# Shaping a minibinder against nucleoside 2-deoxyribosyltransferase

The target is nucleoside 2-deoxyribosyltransferase: MAQIYIASPFFSPEQVTRVTQLEEALAQNPTVTDFYSPRLHQDAQAEQFTKTWATEIFHRDMAQIAAAQVIVTVLDFEAKNLDSGTAYELGVATMRDLPIIALQEKDEAVNLMITESLHWYTKQVSDFETYDFQQLPKGDFIGEIL

The starting minibinder is: GFDLSDPEDRELYELYLELREELLAAAKSDELRASINDYFDQIDEGDFSPSDKKNLIKYGYMHFEYNYFQ

Here is the predicted structure of the unmutated complex.
């Protein structure tokens, strides 16, 4: 059973809907110990969008990545671009040798630095209900590469 | 949606309207107004928690202010 950090944007209604569906799928998965989803932990002592707030969120999220065994990521963002915060967290995960399990529901091309960092990839959020996070079966990115 | 019988949702709805109206008043093109309306309509059309609605309202405001009015 695994401790998961979710690397995903949640800055638009579509993004919130998608990551909520992902969270619900992980909650049903018996191989998941727990997951940390940053959108569920937006309470901070400092006022949002201040430097103090940004520092608090950054350190909290970085501590959670450091505690995670697996990164689950949503690659979907606006048009062709991966969210920059998500990309940063995937870079950290890669250097820490954390497996990255990716969801991409859309068909946009993904930068090779991301595609080559992935352990497993799916276009179906429901696959997260059954993916074996203990065995971590490997799978290739099958979408379009930039 | 907003549940206007709930005081917290009513307060969020007032903020939603205020920030949406501010952005629309500042917008200089029909394309930008359509984008603003599409974003904020989706908040109202969805079934989001109060925390999610609060964050989406603020993110939307910051996004449009930063990318289109700076």
């Amino acid at each position: 059973m695994a401790q998961i950090y979710i690397a995903s944007p949640f800055f638009s209604p579509e993004q919130v809907t998608r990551v909520t569906q992902l969270e619900e799928a992980l909650a049903q998965n018996p191989t998941v110990t727990d997951f940390y989803s940053p959108r569920l932990h937006q309470d901070a002592q400092a006022e949002q969008f201040t430097k103090t707030w940004a520092t608090e969120i950054f350190h909290r999220d970085m501590a959670q990545i450091a505690a995670a065994q697996v990164i689950v990521t949503v690659l979907d963002f606006e048009a062709k671009n991966l969210d920059s915060g998500t990309a940063y967290e995937l870079g950290v995960a890669t250097m820490r040798d954390l497996p990255i399990i990716a969801l991409q529901e859309k068909d946009e091309a993904v930068n090779l630095m991301i595609t080559e960092s992935l352990h497993w990839y799916t276009k179906q959020v429901s696959d997260f209900e059954t993916y074996d996070f203990q065995q971590l079966p490997k799978g290739d990115f099958i979408g379009e590469i930039l | 949606g907003f549940d206007l019988s709930d005081p917290e949702d009513r307060e969020l709805y007032e903020l939603y309207l205020e920030l949406r109206e501010e952005l629309l008043a500042a917008a200089k093109s029909d394309e930008l107004r359509a984008s603003i309306n599409d974003y904020f309509d989706q908040i109202d059309e969805g079934d989001f928690s109060p925390s999610d609605k609060k964050n989406l309202i603020k993110y939307g405001y910051m996004h449009f202010e930063y990318n289109y009015f700076q």

All structures and binding effects described here are predicted by computation, and none has been measured.

## Helix 3 and the target's loops

The first candidate makes N55H, L56A and K58R in the binder's helix 3. Asn55 hydrogen-bonds to target Gln48, Leu56 covers target Ser12, Pro13 and Val16, and Lys58 rests on target Phe49. Predicted affinity decreases. His55 reaches target Phe10, Phe49 and Gln42, and Arg58 keeps Phe49, but Ala56 loses Ser12 and Val16. Binder Tyr39 also loses its hydrogen bond to the backbone of target Phe11. Alanine may be too small for this patch, although the substitutions cannot be judged separately.

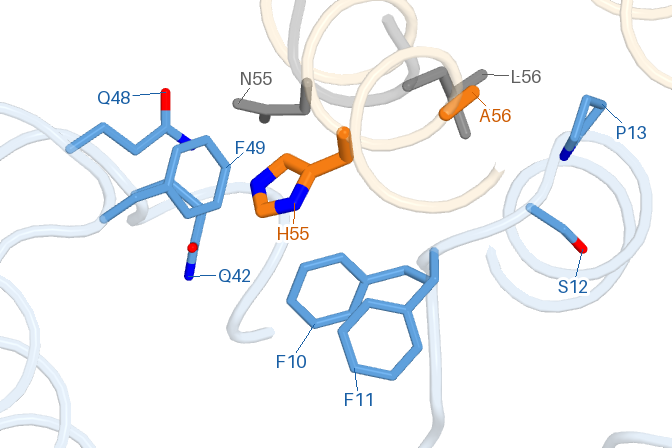
L56A and N55H near target Phe10, Pro13 and Gln48, with old side chains gray, new ones orange and target residues blue. Throughout, dashed lines are the polar contacts of just the one model drawn; the text follows the consensus of the predictions, so the two can differ.

The starting design, still the current lead, next receives K54Y and Y59R. Lys54 has no lasting contact with the target, whereas Tyr59 sits against target Phe10, Phe11 and Phe49. This candidate underperforms in silico. Tyr54 only grazes target Gln48, and Arg59 retains just Phe11. A flexible, charged chain probably fits among these phenylalanines less well than a ring.

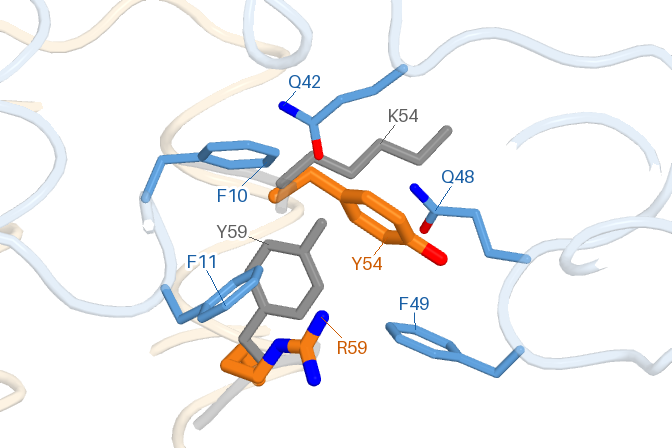
Y59R and K54Y near target Phe10, Phe11 and Phe49.

L56N and Y59D replace the leucine over target Pro13 and Val16 and the tyrosine among the target's phenylalanines. Predicted affinity falls sharply, and the complex cannot be modelled reliably. Short polar groups likely pay to shed their water while gaining little from these nonpolar surfaces.

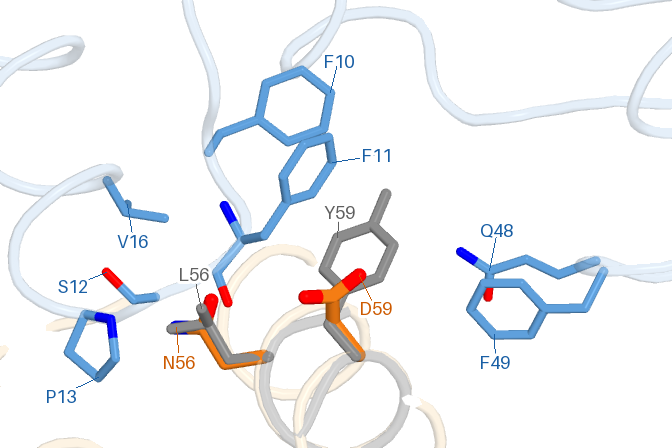
L56N and Y59D, overlaid on the earlier design's pose, near target Phe11, Pro13 and Phe49.

## Around target Pro13

The next candidate combines Q42F, L56F and H63R. Binder Gln42, in helix 2, shares target Pro13 with Leu56, while His63 brushes target Glu78. The result is a much poorer predicted binder with an uncertain placement. Two added rings might crowd the proline, but there are no dependable contacts to confirm this.

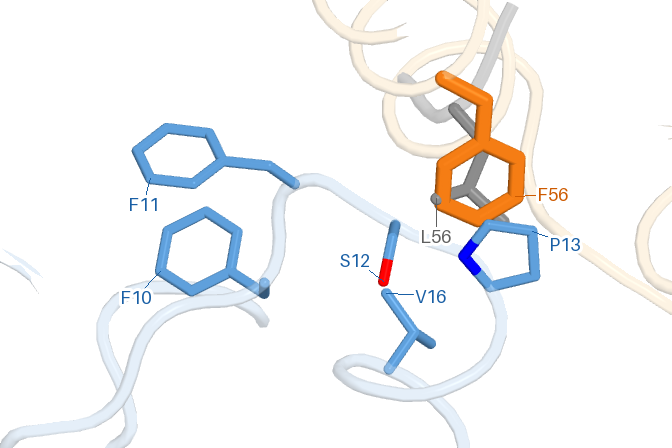
L56F beside target Ser12, Pro13 and Val16.

Q42F now comes with N55T and L56M, again altering the binder residues on target Pro13, along with the asparagine bonded to target Gln48. Predicted affinity drops steeply, and no trustworthy complex emerges. Phe42 is common to this candidate and the previous one, which makes it a suspect without establishing a cause.

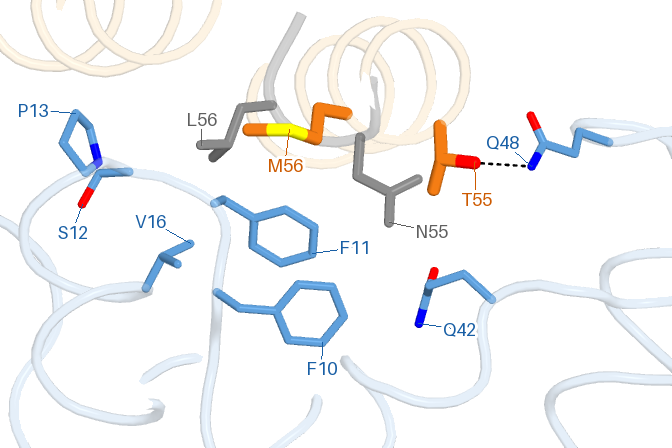
L56M and N55T near target Pro13, Val16 and Gln48.

## Beside target Phe10, Phe11 and Phe49

K58L and Y59F change the lysine on target Phe49 and the tyrosine that meets all three phenylalanines. Predicted affinity is essentially unchanged, so the current lead stays. Both new side chains keep their predecessors' partners. In this setting, the lysine's charge and the tyrosine's hydroxyl seem to matter less than their hydrocarbon portions.

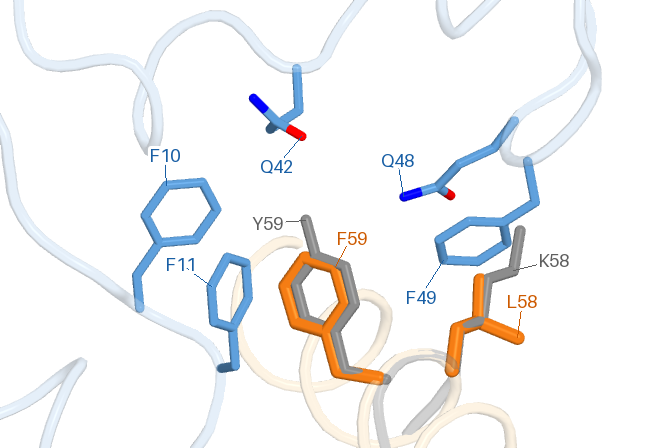
Y59F and K58L near target Phe10, Phe11 and Phe49.

Q42G removes the binder side chain leaning on target Pro13, and N55F replaces the hydrogen-bond partner of target Gln48. Predicted affinity rises, and this candidate becomes the current lead. Gly42 hardly reaches the proline, but Phe55 nestles against target Phe10, Phe11 and Phe49, and binder Leu56 gains Phe11. Burying a ring among rings plausibly outweighs the lost hydrogen bond, though the glycine may also contribute.

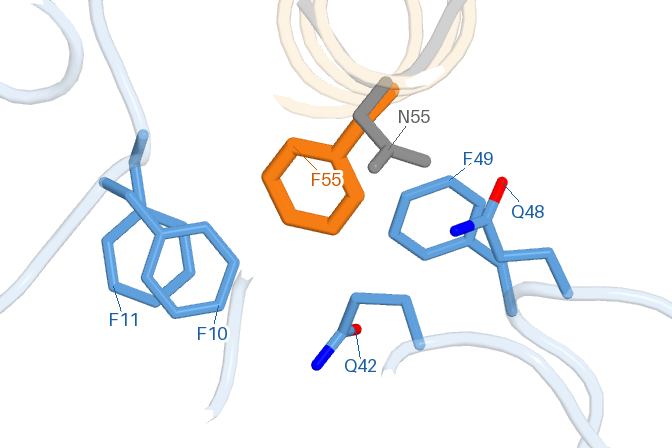
N55F near target Phe10, Phe11, Gln48 and Phe49.

On that background come F55H, L56F and M62Y. Phe55 occupies the target's aromatic cluster, Leu56 spans target Phe11 to Val16, and Met62 touches target Phe49. The candidate underperforms badly in silico and has no well-defined binding position. Histidine may be too polar for the cluster, or phenylalanine too bulky at 56; each has now appeared in two poorer predicted binders.

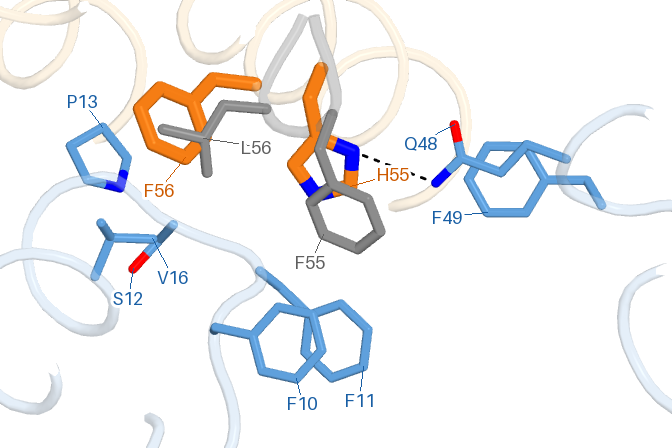
L56F and F55H near target Phe11, Pro13 and Phe49.

## Where helices 2 and 3 meet the target

I43F, F55L and L56I exchange one hydrophobic residue for another at each site. Ile43, in helix 2, skims target Pro13, while Phe55 and Leu56 both touch target Phe11 among their other partners. A large decrease in predicted affinity follows. Phe43 settles onto Pro13, but Leu55 misses target Phe49 and Ile56 misses Phe11. Shape appears to matter here as well as hydrophobicity.

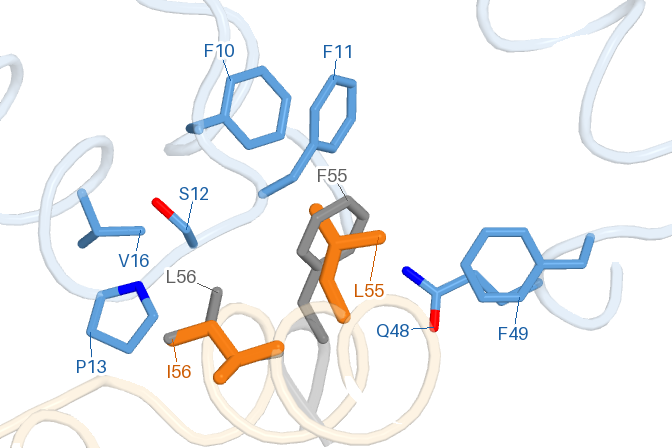
L56I and F55L near target Phe11, Pro13 and Phe49.

K54E reverses the charge of a lysine at the edge of target Gln48, and L56N replaces the leucine over target Pro13 and Val16. Predicted affinity falls a long way, leaving no credible bound arrangement. As with the earlier Asn56 candidate, an amide may be a poor cover for this largely nonpolar patch.

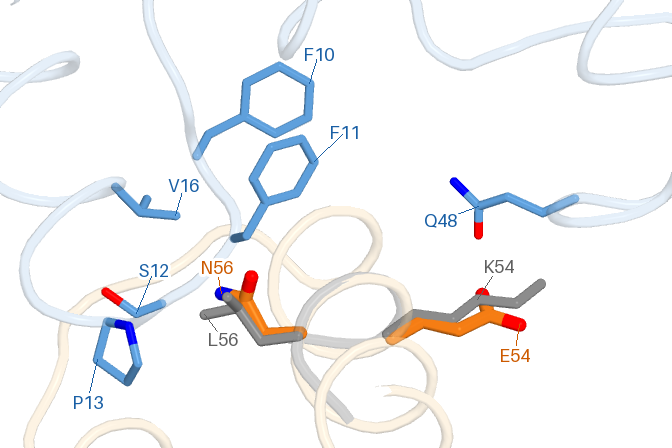
L56N and K54E, overlaid on the earlier design's pose, near target Pro13, Val16 and Gln48.

Y39W, F55L and Y59N alter three binder rings. Tyr39, in helix 2, bonds to the backbone of target Phe11 and touches Ser12 and Pro13, while Phe55 and Tyr59 both meet target Phe11 and Phe49. This is a poorer predicted binder. Trp39 keeps its neighbors but lacks the hydrogen bond, and Leu55 holds only target Phe10. Asn59 bonds to the Phe11 backbone and target Gln48, which apparently cannot make up for positions 55, 58 and 59 all leaving Phe49.

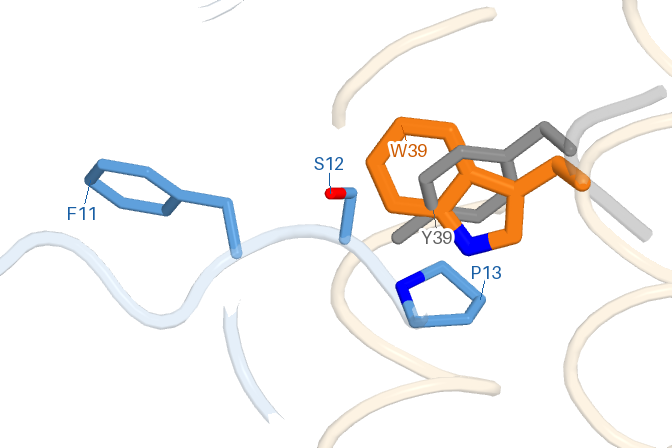
Y39W beside target Phe11, Ser12 and Pro13.

The next substitutions are F48D, F55S and Y59E. Binder Phe48, in a loop, lies over target Pro13 and Val16, and the other two residues face the target's phenylalanines. Predicted affinity decreases greatly, with no dependable model of the complex. Trading three rings for polar or acidic groups probably removes much of the interface's hydrophobic core.

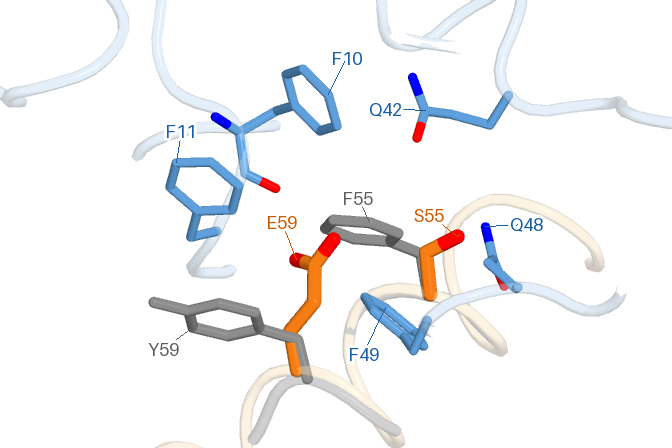
F55S and Y59E, overlaid on the earlier design's pose, near target Phe10, Phe11 and Phe49.

Y39H, L56M and M62R change the tyrosine bonded to target Phe11, the leucine spanning target Phe11 to Val16, and the methionine on target Phe49. The candidate outperforms the current lead in silico and replaces it. His39 touches only target Ser12, Met56 covers Ser12, Pro13 and Val16, and Arg62 stays on Phe49. Binder Phe55 now reaches target Trp53, and binder Asp52 adds close contact with target Arg39, so a subtle reseating may explain the gain. Met56 also appeared in a much poorer predicted binder, suggesting that its neighbors matter.

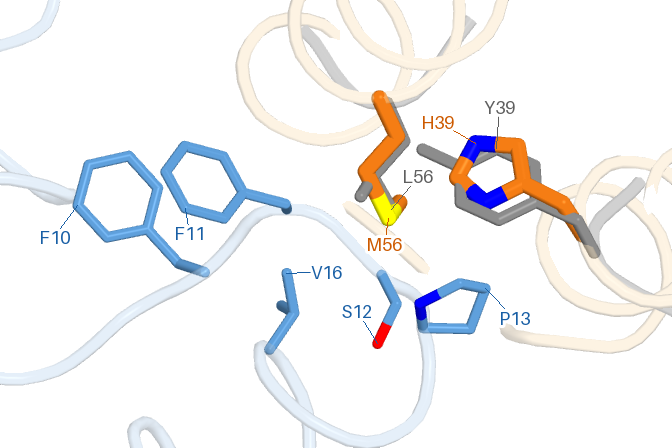
L56M and Y39H near target Phe11, Ser12, Pro13 and Val16.

H39Y, S51A and Y59Q follow. His39 touches target Ser12, Ser51 lies just within reach of target Gln42, and Tyr59 now rests on target Phe11 alone. Predicted affinity falls markedly. Tyr39 recovers its backbone hydrogen bond, while Ala51 and Gln59 keep the same partners. The contacts do not account for the drop, though losing the ring at 59 is a possible cause.

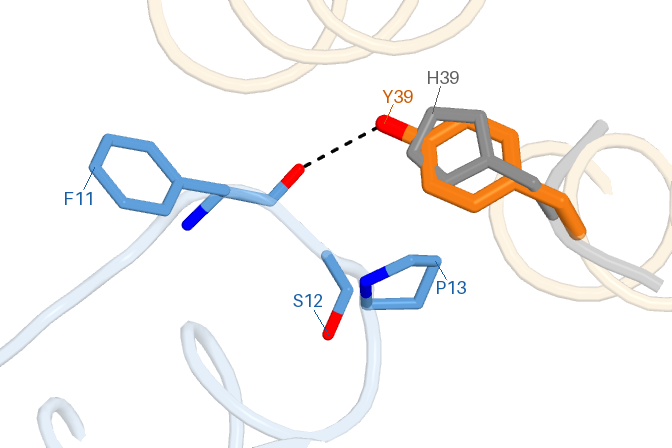
H39Y beside target Phe11, Ser12 and Pro13.

## From target Val16 and Arg39 to Phe49

F48Y and D52E each slightly enlarge a binder side chain. Phe48 covers target Pro13 and Val16, and Asp52 lies against Val16 while forming a salt bridge with target Arg39. The candidate is a far poorer predicted binder. Glu52 keeps the salt bridge and binder Lys54 gains one with target Glu47, but Tyr48 loses Pro13, and both Glu52 and Met56 lose Val16. This corner may be too closely fitted for extra atoms.

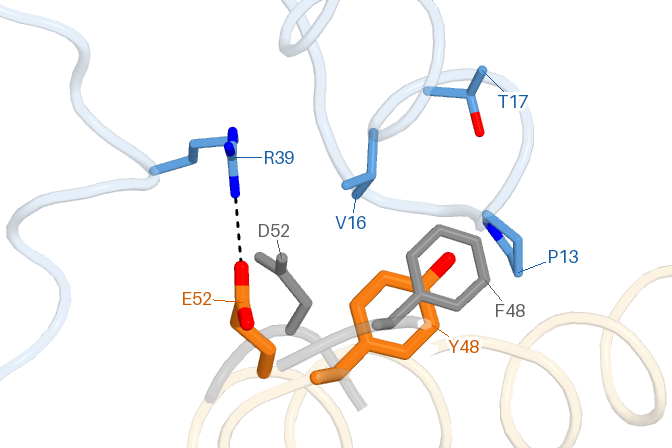
F48Y and D52E near target Pro13, Val16 and Arg39.

K54Q, Y59F and R62Q act on residues that, respectively, graze target Gln48, touch target Phe11 and rest on target Phe49. Predicted affinity decreases. Gln54 bonds to Gln48, Phe59 adds Phe49, and Gln62 keeps it, but binder Lys58 loses a salt bridge to target Glu47. Since Phe59 was tolerated earlier, removing positive charge near that glutamate is a plausible explanation.

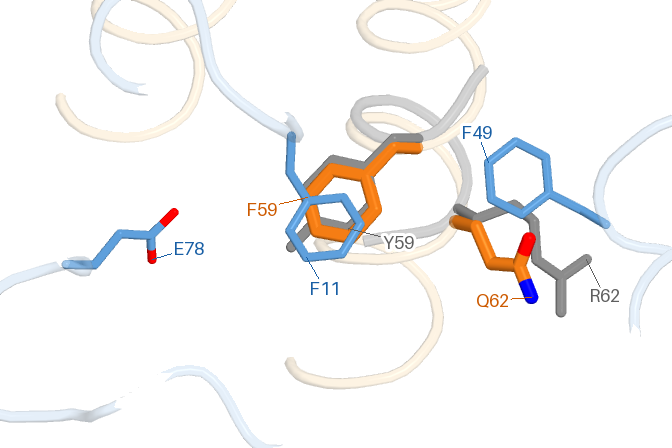
Y59F and R62Q near target Phe11, Phe49 and Glu78.

F48L, F55V and R62W replace the ring over target Pro13 and Val16, the ring within the target's aromatic cluster, and the arginine on target Phe49. In silico, this candidate underperforms by a wide margin, and its position on the target is unresolved. Valine is probably too short to span the cluster and is less suited to a helix, though the other substitutions may share responsibility.

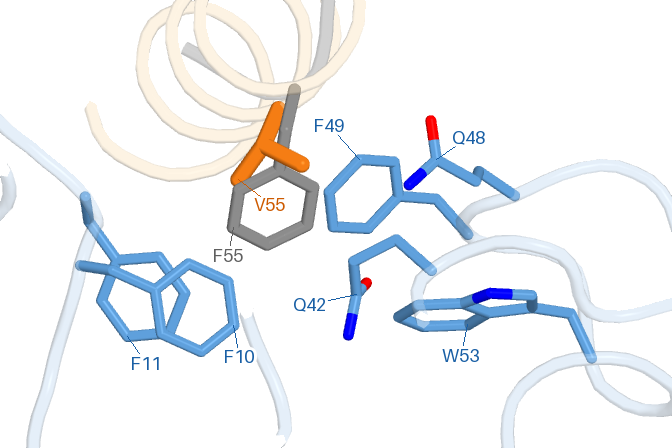
F55V near target Phe10, Phe11, Phe49 and Trp53.

D52A and R62I alter the aspartate paired with target Arg39 and the arginine beside target Phe49. Predicted affinity falls substantially. Ile62 still meets Phe49, whereas Ala52 makes no lasting contact with the target. Losing the salt bridge and the contact with target Val16 is the likeliest reason, although Ile62 also removes a charge.

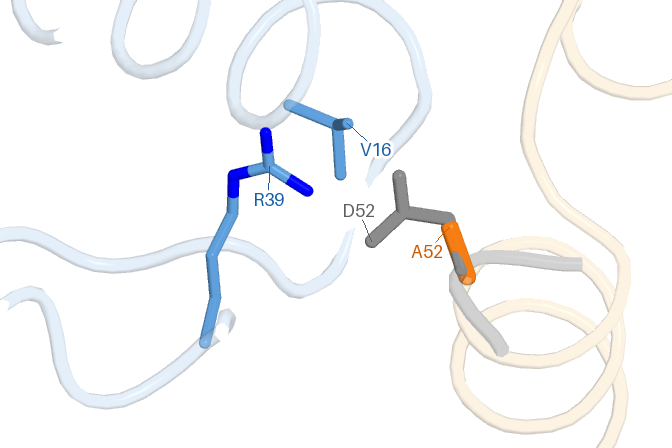
D52A near target Val16 and Arg39.

Another candidate carries D38E, S51A and E65Y. Binder Asp38 and Glu65 have no consistent target partners, and Ser51 only brushes target Gln42. Predicted affinity increases, making this the current lead. None of the new side chains gains a contact, but binder Asp52 now hydrogen-bonds to target Gln42, and Phe55 leans against it too. The effect seems indirect, perhaps a small shift of helix 3, and cannot be assigned to one substitution.

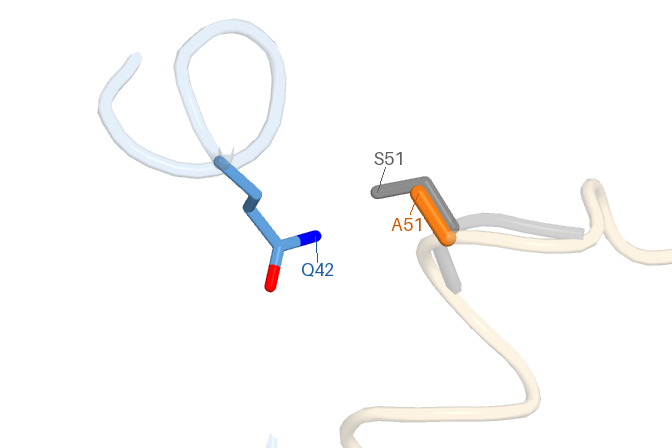
S51A beside target Gln42.

## The interface as a whole

That last candidate is the best overall and a far better predicted binder than the starting design. It carries D38E, Y39H, Q42G, S51A, N55F, L56M, M62R and E65Y.

Its sequence is: GFDLSDPEDRELYELYLELREELLAAAKSDELRASINEHFDGIDEGDFSPADKKFMIKYGYRHFYYNYFQ

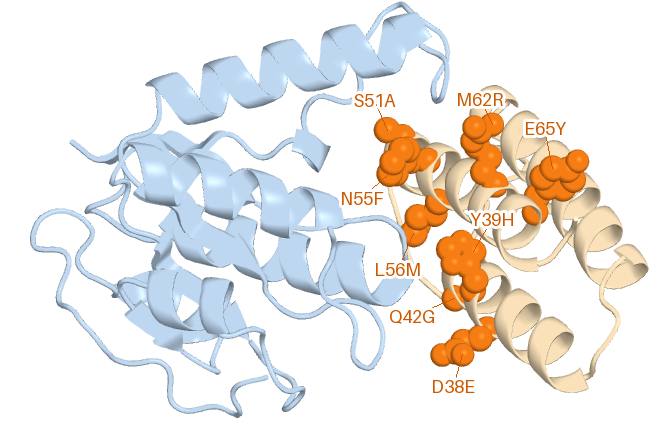
The final complex, with the target pale blue, the binder pale orange and side chains that differ from the start as orange spheres.

The predictions favor a binder that covers two neighboring nonpolar surfaces. The target's aromatic cluster suits phenylalanine at binder position 55, where it reaches Phe10, Phe11, Phe49 and Trp53. It also suits an aromatic ring at 59, and long side chains at 58 and 62 lying against Phe49. The patch around target Pro13 and Val16 suits phenylalanine at 48 and leucine or methionine at 56. Beside it, binder Asp52 supplies a short acidic partner for target Arg39 and Gln42, while His39 borders target Ser12.

The predictions disfavor small or polar replacements at 55, 56 and 59, bulky rings at 42 and 56, and departures from Phe48 and Asp52, although each was tested only alongside other substitutions. Added hydrogen bonds and salt bridges do not raise predicted affinity in the candidates that give up close nonpolar packing to gain them.